Our target is a bacterial phosphoesterase of the HXTX family. The site we are looking at is built largely from loops, with neighbouring strands and helices, and it offers a mixture of histidines, hydrophobic side chains, glutamines and positive charges. All the structures and binding effects here come from modelling, so please don't take them as laboratory results.

Here is the target sequence: MEDPIILTLKLDEESARFFDEQRSLYFPKERNYLQAHLTLFHHLPPQHFEQIHEEISLQSQQQETMLLEVSEVKMIGRGVAYKLHSEKLLQLHRHLQHTWQDWLIPQDKQKLWPHITVQNKVPPDLAKELHKALSAAFVPFNASGVGLQLWAYKGGPWELLEFVEFKQ

And here is the starting design, a 78-residue helical minibinder: MSLTVEDFLAAVKNSPELRAKAKAFAEKNGMPFDADSEDMFHALFPGADPFDPDDIEKYRLLASGGSAEALKAYFDNR

Here is the predicted structure of the unmutated complex.
Amino acid sequence: MEDPIILTLKLDEESARFFDEQRSLYFPKERNYLQAHLTLFHHLPPQHFEQIHEEISLQSQQQETMLLEVSEVKMIGRGVAYKLHSEKLLQLHRHLQHTWQDWLIPQDKQKLWPHITVQNKVPPDLAKELHKALSAAFVPFNASGVGLQLWAYKGGPWELLEFVEFKQ
Amino acid sequence: MSLTVEDFLAAVKNSPELRAKAKAFAEKNGMPFDADSEDMFHALFPGADPFDPDDIEKYRLLASGGSAEALKAYFDNR
């Protein structure tokens, strides 16, 4: 496998549907190749796929369904994202960063800022308008992390490689 | 070496010139500026796709460790 690997947190179906609908409304259609996602690692080495899969399988067997608070609406330059909070997610991410430290690109060495983008690549005034509208209606709510997904990066679209479910 | 939240916040704290440039960039793009908040870093530097032409300079900056001079140049060219 030659394509870089992406690792995301999979949300419960209702939450995933909510964010997908938001992305469908607000993300520029000609650039919207993806469903909404919460990225943990952007660029893992494909030559280590088996080791990556084994590690996330081990961690997932010990991880219960994870509570996430969707806490704020944030601007991200030319777009808008929802910010999430979960101490369990930060702990899992820090553990994986440690385990994979020699493989990580610089972007993946950052402390995790959990977020789900629903708009990007638009003029700043459009992003400012959306941020204001979503913030005015926003009430914090909960979502659940149900597992981890590995994807192959195909130059725009992603190809699902594996899904590993958290402990039931 | 990569540009971290901590490196960015320290650079802005230690350089009034860089702070002014980062503030001007944020204002030009309709964003609030808060030099003490990691959320500001993520608003200015959301993750970058190295295969998206719109993200190339941001990706290069994030990958390079973001010296004060590189940050100033980034903000001046945007």
């Amino acid at each position: 496998m030659e394509d870089p690997i992406i690792l995301t947190l999979k949300l419960d179906e209702e939450s995933a549907r909510f964010f997908d609908e938001q992305r469908s409304l607000y993300f520029p259609k000609e650039r919207n190749y993806l469903q909404a996602h919460l990225t943990l690692f952007h660029h893992l080495p494909p030559q280590h796929f088996e080791q990556i899969h084994e590690e996330i399988s081990l961690q997932s067997q010990q991880q219960e369904t994870m509570l996430l608070e969707v806490s704020e609406v944030k601007m991200i330059g030319r777009g808008v994202a929802y910010k999430l909070h979960s101490e369990k997610l930060l702990q899992l991410h820090r553990h994986l960063q440690h385990t994979w430290q020699d493989w990580l690109i610089p972007q993946d060495k950052q402390k995790l800022w959990p977020h789900i983008t629903v708009q990007n690549k638009v003029p700043p005034d459009l992003a400012k308008e959306l941020h204001k509208a979503l913030s005015a209606a926003f009430v914090p709510f909960n979502a659940s992390g149900v597992g981890l997904q590995l994807w192959a990066y195909k130059g725009g679209p992603w190809e699902l490689l594996e899904f590993v479910e958290f402990k039931q | 070496m990569s540009l971290t939240v901590e490196d960015f916040l320290a650079a802005v704290k230690n350089s009034p010139e860089l702070r002014a440039k980062a503030k001007a960039f944020a204002e030009k793009n309709g964003m609030p500026f808060d030099a003490d908040s990691e959320d500001m870093f993520h608003a200015l530097f959301p993750g970058a796709d190295p295969f998206d032409p719109d993200d190339i300079e941001k990706y290069r900056l994030l990958a390079s460790g973001g010296s004060a001079e590189a940050l100033k140049a980034y903000f001046d060219n945007r």

At the outset, the model cannot place this binder on the target with any certainty. Each variant adds mutations to the best design so far and is compared with it.

## Variant 1: D39F and A48N

With D39F and A48N, predicted binding weakens. The first trades an acid for an aromatic ring in the binder's helix 3, and the second puts an amide in the following loop. The binder's placement is uncertain before and after, so contacts cannot explain the result. We keep the starting design.

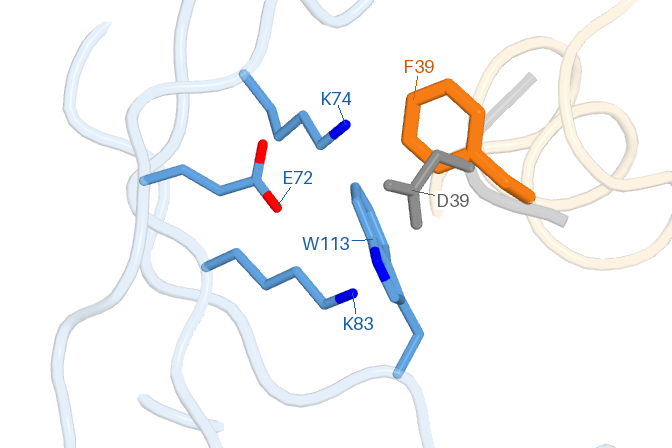
D39F near target E72, K74, K83 and W113, with the old side chain in gray, the new one in orange and target residues in blue. Each close-up shows one of several predicted models, with close polar atoms joined by dashes; only those that persist from model to model count as bonds in the text.

## Variant 2: D55M and A63M

The prediction for D55M and A63M is a loss. Both put flexible, hydrophobic methionines on the binder's helix 4, one in place of a negative charge. There is still no dependable binding arrangement to interpret, and both are dropped.

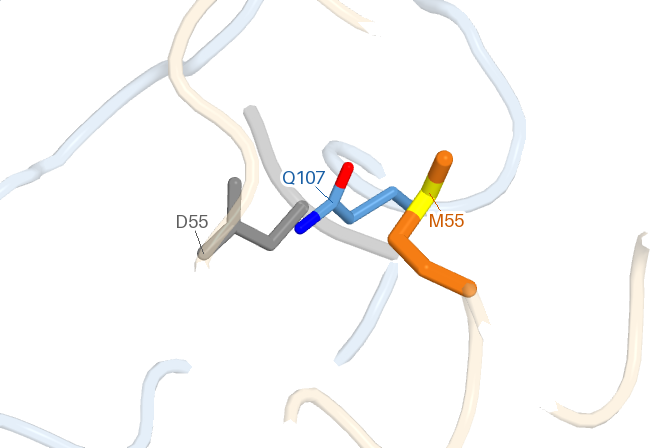
D55M near target Q107, with the old binder overlaid on the new pose.

## Variant 3: N29V and D49I

N29V and D49I yield a binder expected to grip the target less firmly. Branched hydrophobic side chains replace polar ones in helix 2 and in the loop after helix 3. The binder's position remains unresolved, so we cannot say why, and the starting design stays.

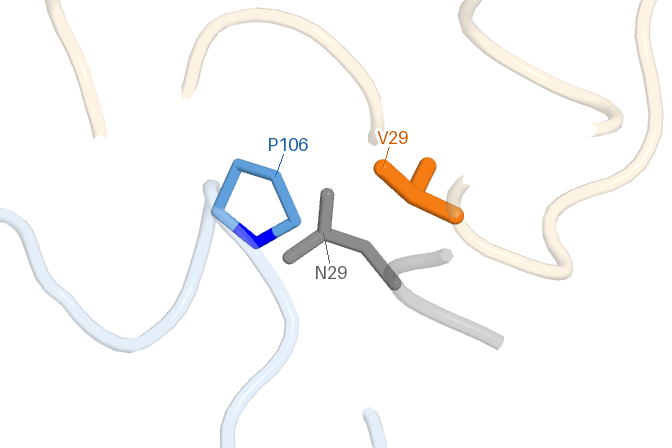
N29V near target P106, with the old binder overlaid on the new pose.

## Variant 4: G47S and F51Y

Honestly, the G47S and F51Y mutant looks like an improvement in the model, and now we have an interface to read. Binder S47, at the end of helix 3, rests against target H42. In the next loop, binder Y51 lies against target P4 and Y153 and hydrogen bonds to target H43.

Tyrosine keeps phenylalanine's ring and adds a hydroxyl, which plausibly suits a spot that is partly hydrophobic and partly polar. The mutations arrive together, though, so neither gets sole credit. We carry both forward.

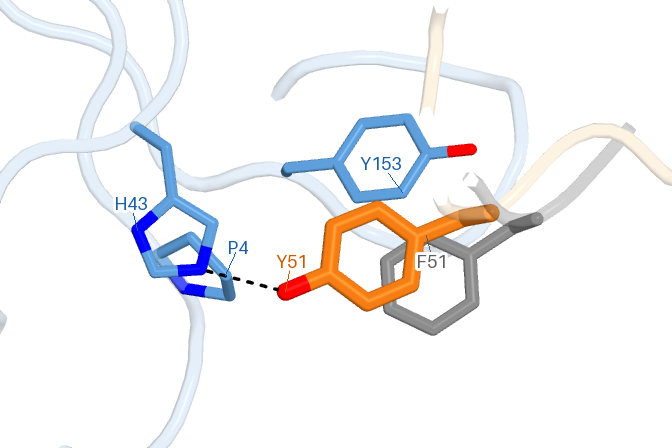
F51Y beside target P4, H43 and Y153.

## Variant 5: P46A

Should P46A be adopted, the target is predicted to be held much more tightly. The proline in helix 3 touches target I76. The alanine instead meets target W113 and makes a backbone hydrogen bond to target Q107.

Nearby, binder A43 takes up the contact with target I76, and binder L62 reaches target Q107. Binder N29 and M31 leave target P124 and M75, and binder D39 moves away from the like charge of target E72. Proline restricts the backbone and cannot donate a hydrogen bond, so removing it may let this helix seat better. We keep P46A.

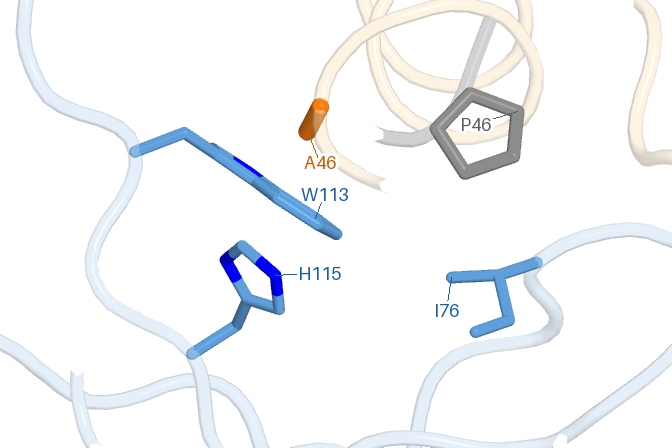
P46A beside target I76, W113 and H115.

## Variant 6: A43L

Once we consider A43L, binding is expected to decrease. In helix 3, leucine retains alanine's contact with target I76 and also reaches target W113, while binder F41 and L62 pick up target Q110 and P106. Those additions don't explain a loss. Perhaps the space here favors a small side chain, and we stay with alanine.

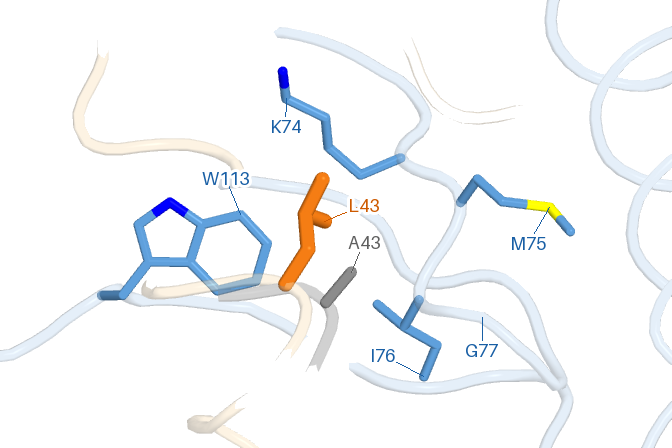
A43L among target K74, M75, I76, G77 and W113.

## Variant 7: Y59L

With Y59L, predicted binding improves greatly. The tyrosine on helix 4 sits against target P106, whereas the leucine lies against target Q107. Elsewhere, binder P32 gains contact with target M75, binder F41 with target Q110, and binder S47 with target I76.

My reading is that the smaller side chain lets the whole binder settle more snugly. Y59L joins the best design so far.

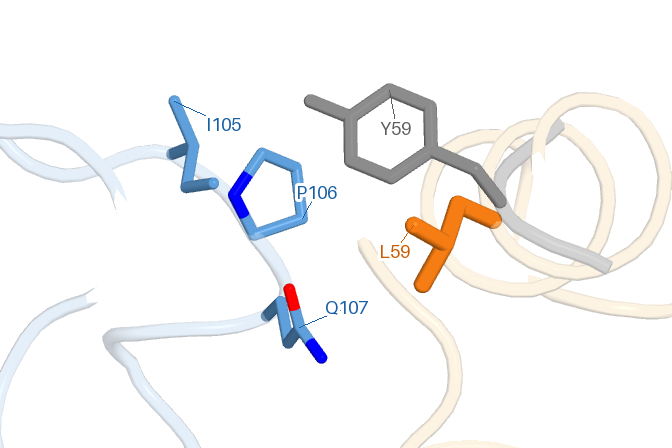
Y59L beside target I105, P106 and Q107.

## Variant 8: Y51L and D55I

The computed verdict on Y51L and D55I is a large loss. Beforehand, binder Y51 nestles against target P4, I6 and Y153 and hydrogen bonds to target H43 and the backbone of target H42. Binder D55, on helix 4, forms a salt bridge with target K121.

Neither new side chain can make those polar interactions, and the model no longer places the binder reliably. We cannot divide the blame, and we discard both.

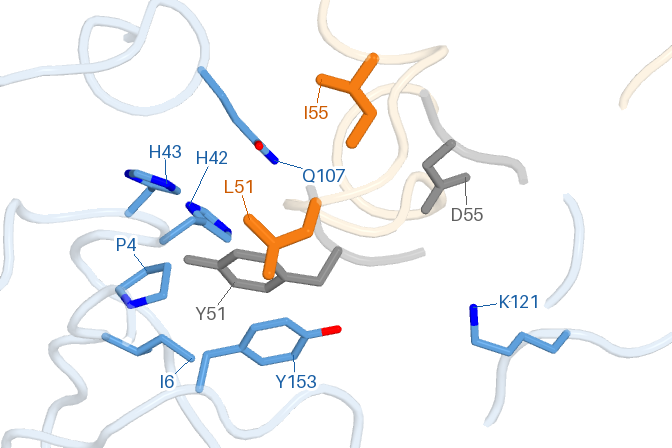
Y51L and D55I with target P4, I6, H42, H43, Q107, K121 and Y153.

## Variant 9: P50H

P50H gives a binder with a weaker predicted grip. The loop proline fits against target H42 and I105. Histidine keeps target I105 but trades target H42 for contact and a hydrogen bond with target H43.

Farther off, binder M31 replaces P32 against target M75, and binder D39 hydrogen bonds to target W113 but nears the negative target E72. Proline's rigidity may help shape this loop, and we retain it.

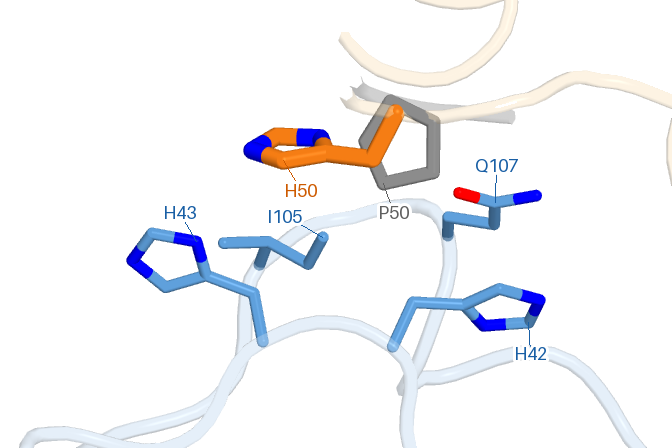
P50H beside target H42, H43, I105 and Q107.

## Variant 10: A48E and Y51W

In the model, the A48E and Y51W mutant looks like a big step backward. Binder position 48 exchanges its backbone hydrogen bond to target Q107 for a salt bridge with target R23 and a hydrogen bond to target H37. The tryptophan touches target P4, H43 and Y153, but loses tyrosine's hydrogen bonds and its contact with target I6.

Binder F45 and A46 also let go of target Q107 and W113. New charge pairs, including binder E38 with target K111, apparently cannot make up for this rearrangement. Neither mutation is kept.

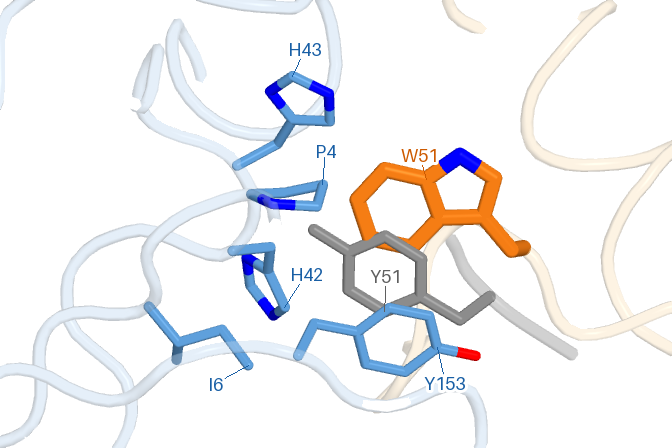
Y51W beside target P4, I6, H42, H43 and Y153.

## Variant 11: A43D

If we adopt A43D, the modelled hold on the target becomes much weaker. Aspartate still touches target I76 and adds a hydrogen bond to the backbone of target G77, while binder P32 loses target M75. Pressing a charge against a hydrophobic residue probably costs more than that bond returns. Since leucine also fares worse here, small and nonpolar seems the better fit, and alanine stays.

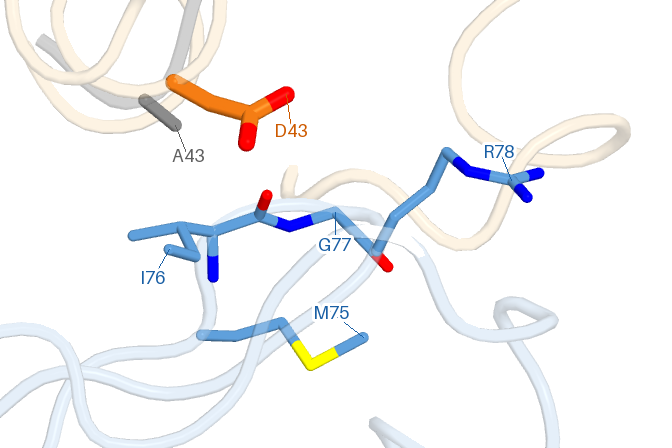
A43D beside target M75, I76, G77 and R78.

## Variant 12: A48L

Binding is expected to fall sharply with A48L. The backbone hydrogen bond from this loop position to target Q107 survives, and binder A46 and S47 gain target H115 and N120. However, binder Y51 loses its hydrogen bond to target H43, binder D54 its salt bridge with target R31, and binder L62 its contact with target Q107. The extra bulk seems to shift the surrounding interface, so we keep alanine.

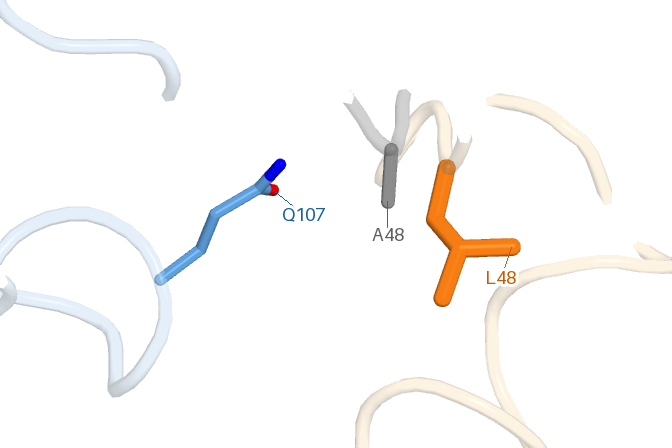
A48L beside target Q107.

## Variant 13: K28Q and S47D

With K28Q and S47D, predicted binding holds about steady. Binder position 28, on helix 2, only grazes target P124 either way. Aspartate at 47 keeps serine's contact with target I76 and adds hydrogen bonds to target H115, T117 and N120.

Meanwhile, binder F41 loses target Q110, binder F45 its backbone bond to target Q107, and binder Y51 its contact with target I6. These gains and losses may cancel, and the best design so far stands.

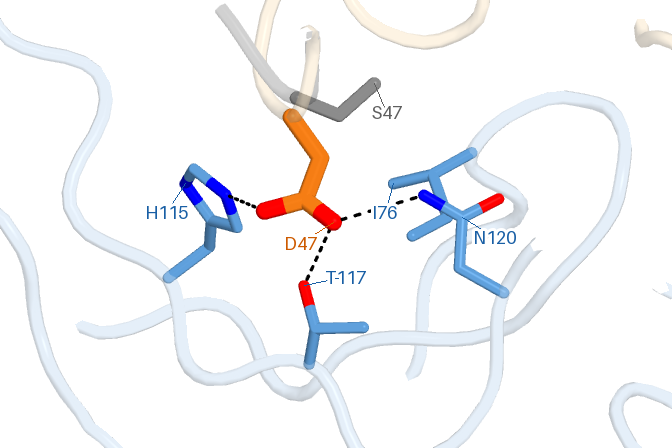
S47D among target I76, H115, T117 and N120.

## Variant 14: V5N and Y51R

The model's call for V5N and Y51R is a large loss. On helix 1, valine just brushes target Q110, and asparagine has no lasting contact. Arginine at 51 keeps target P4, Y153 and the bond to the backbone of target H42, but loses target I6 and the hydrogen bond to target H43.

Binder A43 and F45 also release target I76 and Q107. I suspect the missing tyrosine, although the pairing prevents proof. Both mutations are dropped.

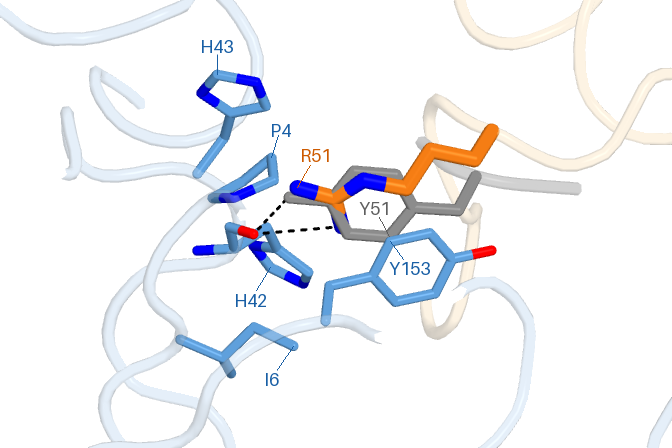
Y51R beside target P4, I6, H42, H43 and Y153.

## Variant 15: N29H

N29H produces a binder predicted to grip about as firmly. Both side chains, on helix 2, merely skim target G77, R78 and P124. This position probably lies too far toward the rim for the swap to matter, and we leave the asparagine.

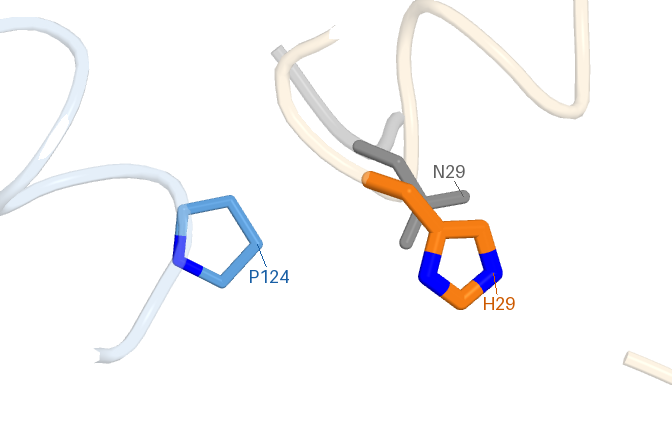
N29H near target P124.

## Variant 16: S47N

Frankly, the S47N mutant looks like a wash in the model. Asparagine preserves the contact with target I76 and adds a hydrogen bond to target T117, while binder F41 loses target Q110. As with aspartate, extra hydrogen bonding here brings no clear benefit, perhaps because it replaces bonds to water. Serine stays.

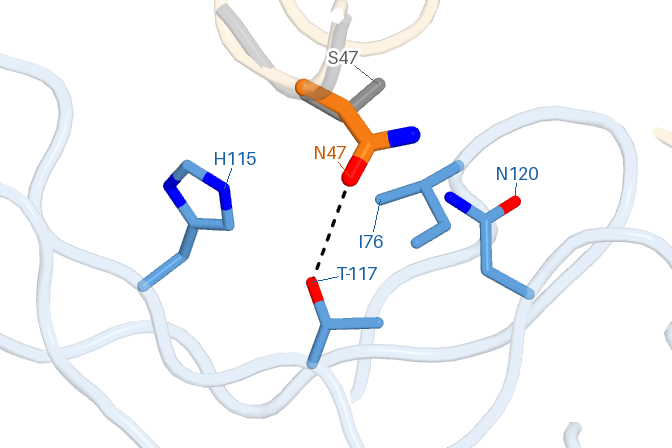
S47N among target I76, H115, T117 and N120.

## Variant 17: E27D

Should we adopt E27D, the target is expected to be held about as tightly. Shortening this acid on helix 2 preserves its charge and its faint contact with target K128. So little changes that the tie is unsurprising, and we keep glutamate.

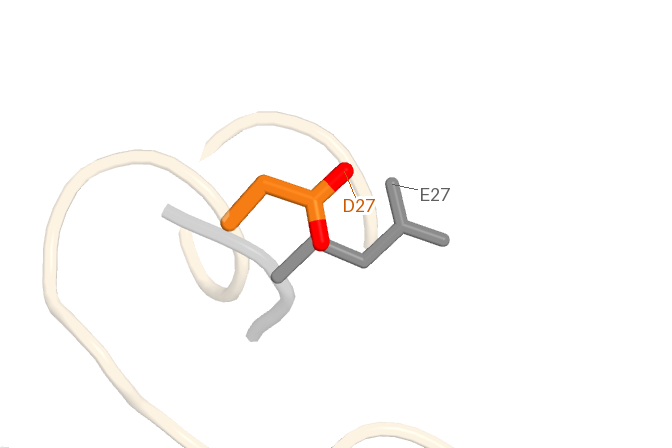
E27D, with no target residue close enough to be drawn.

## What this target wants

The best design overall is variant 7, carrying P46A, G47S, F51Y and Y59L. It has a confidently modelled interface and is predicted to bind far better than the starting design.

Here is its sequence: MSLTVEDFLAAVKNSPELRAKAKAFAEKNGMPFDADSEDMFHALFASADPYDPDDIEKLRLLASGGSAEALKAYFDNR

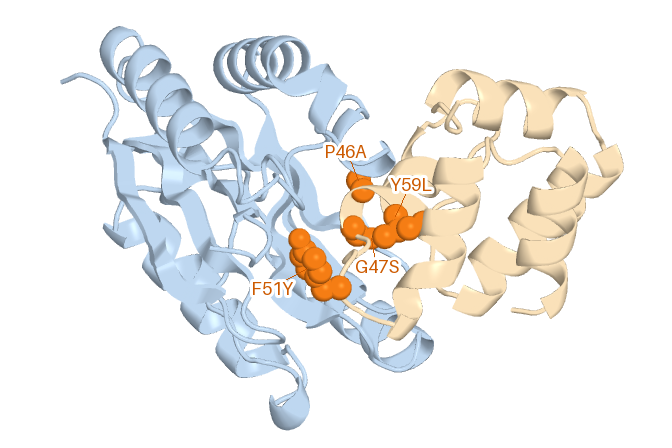
The whole final complex, with the target in pale blue, the binder in pale orange and the side chains that differ from the start as orange spheres.

The predictions favor an interface carried by the binder's helix 3, the following loop and helix 4. They favor alanine at binder positions 43, 46 and 48, respectively against target I76, against target W113 and bonded through the backbone to target Q107. At binder position 47, serine, asparagine and aspartate all appear acceptable.

In the loop, they favor binder P50 against target H42 and I105, followed by Y51, which combines hydrophobic contact with hydrogen bonds to target H43 and the backbone of target H42. Every replacement of that tyrosine fares far worse, though always alongside another mutation. Binder D52, D54 and D55 complement the positive target R31 and K121, and leucine is preferred over tyrosine at binder position 59, beside target Q107. The changes tried at binder positions 27 to 29 on the established interface make little difference.

The predictions argue against proline at binder position 46, bulk at 43 or 48, and negative charge at 43. Above all, they favor preserving the close fit from helix 3 through Y51 over adding contacts that disturb it.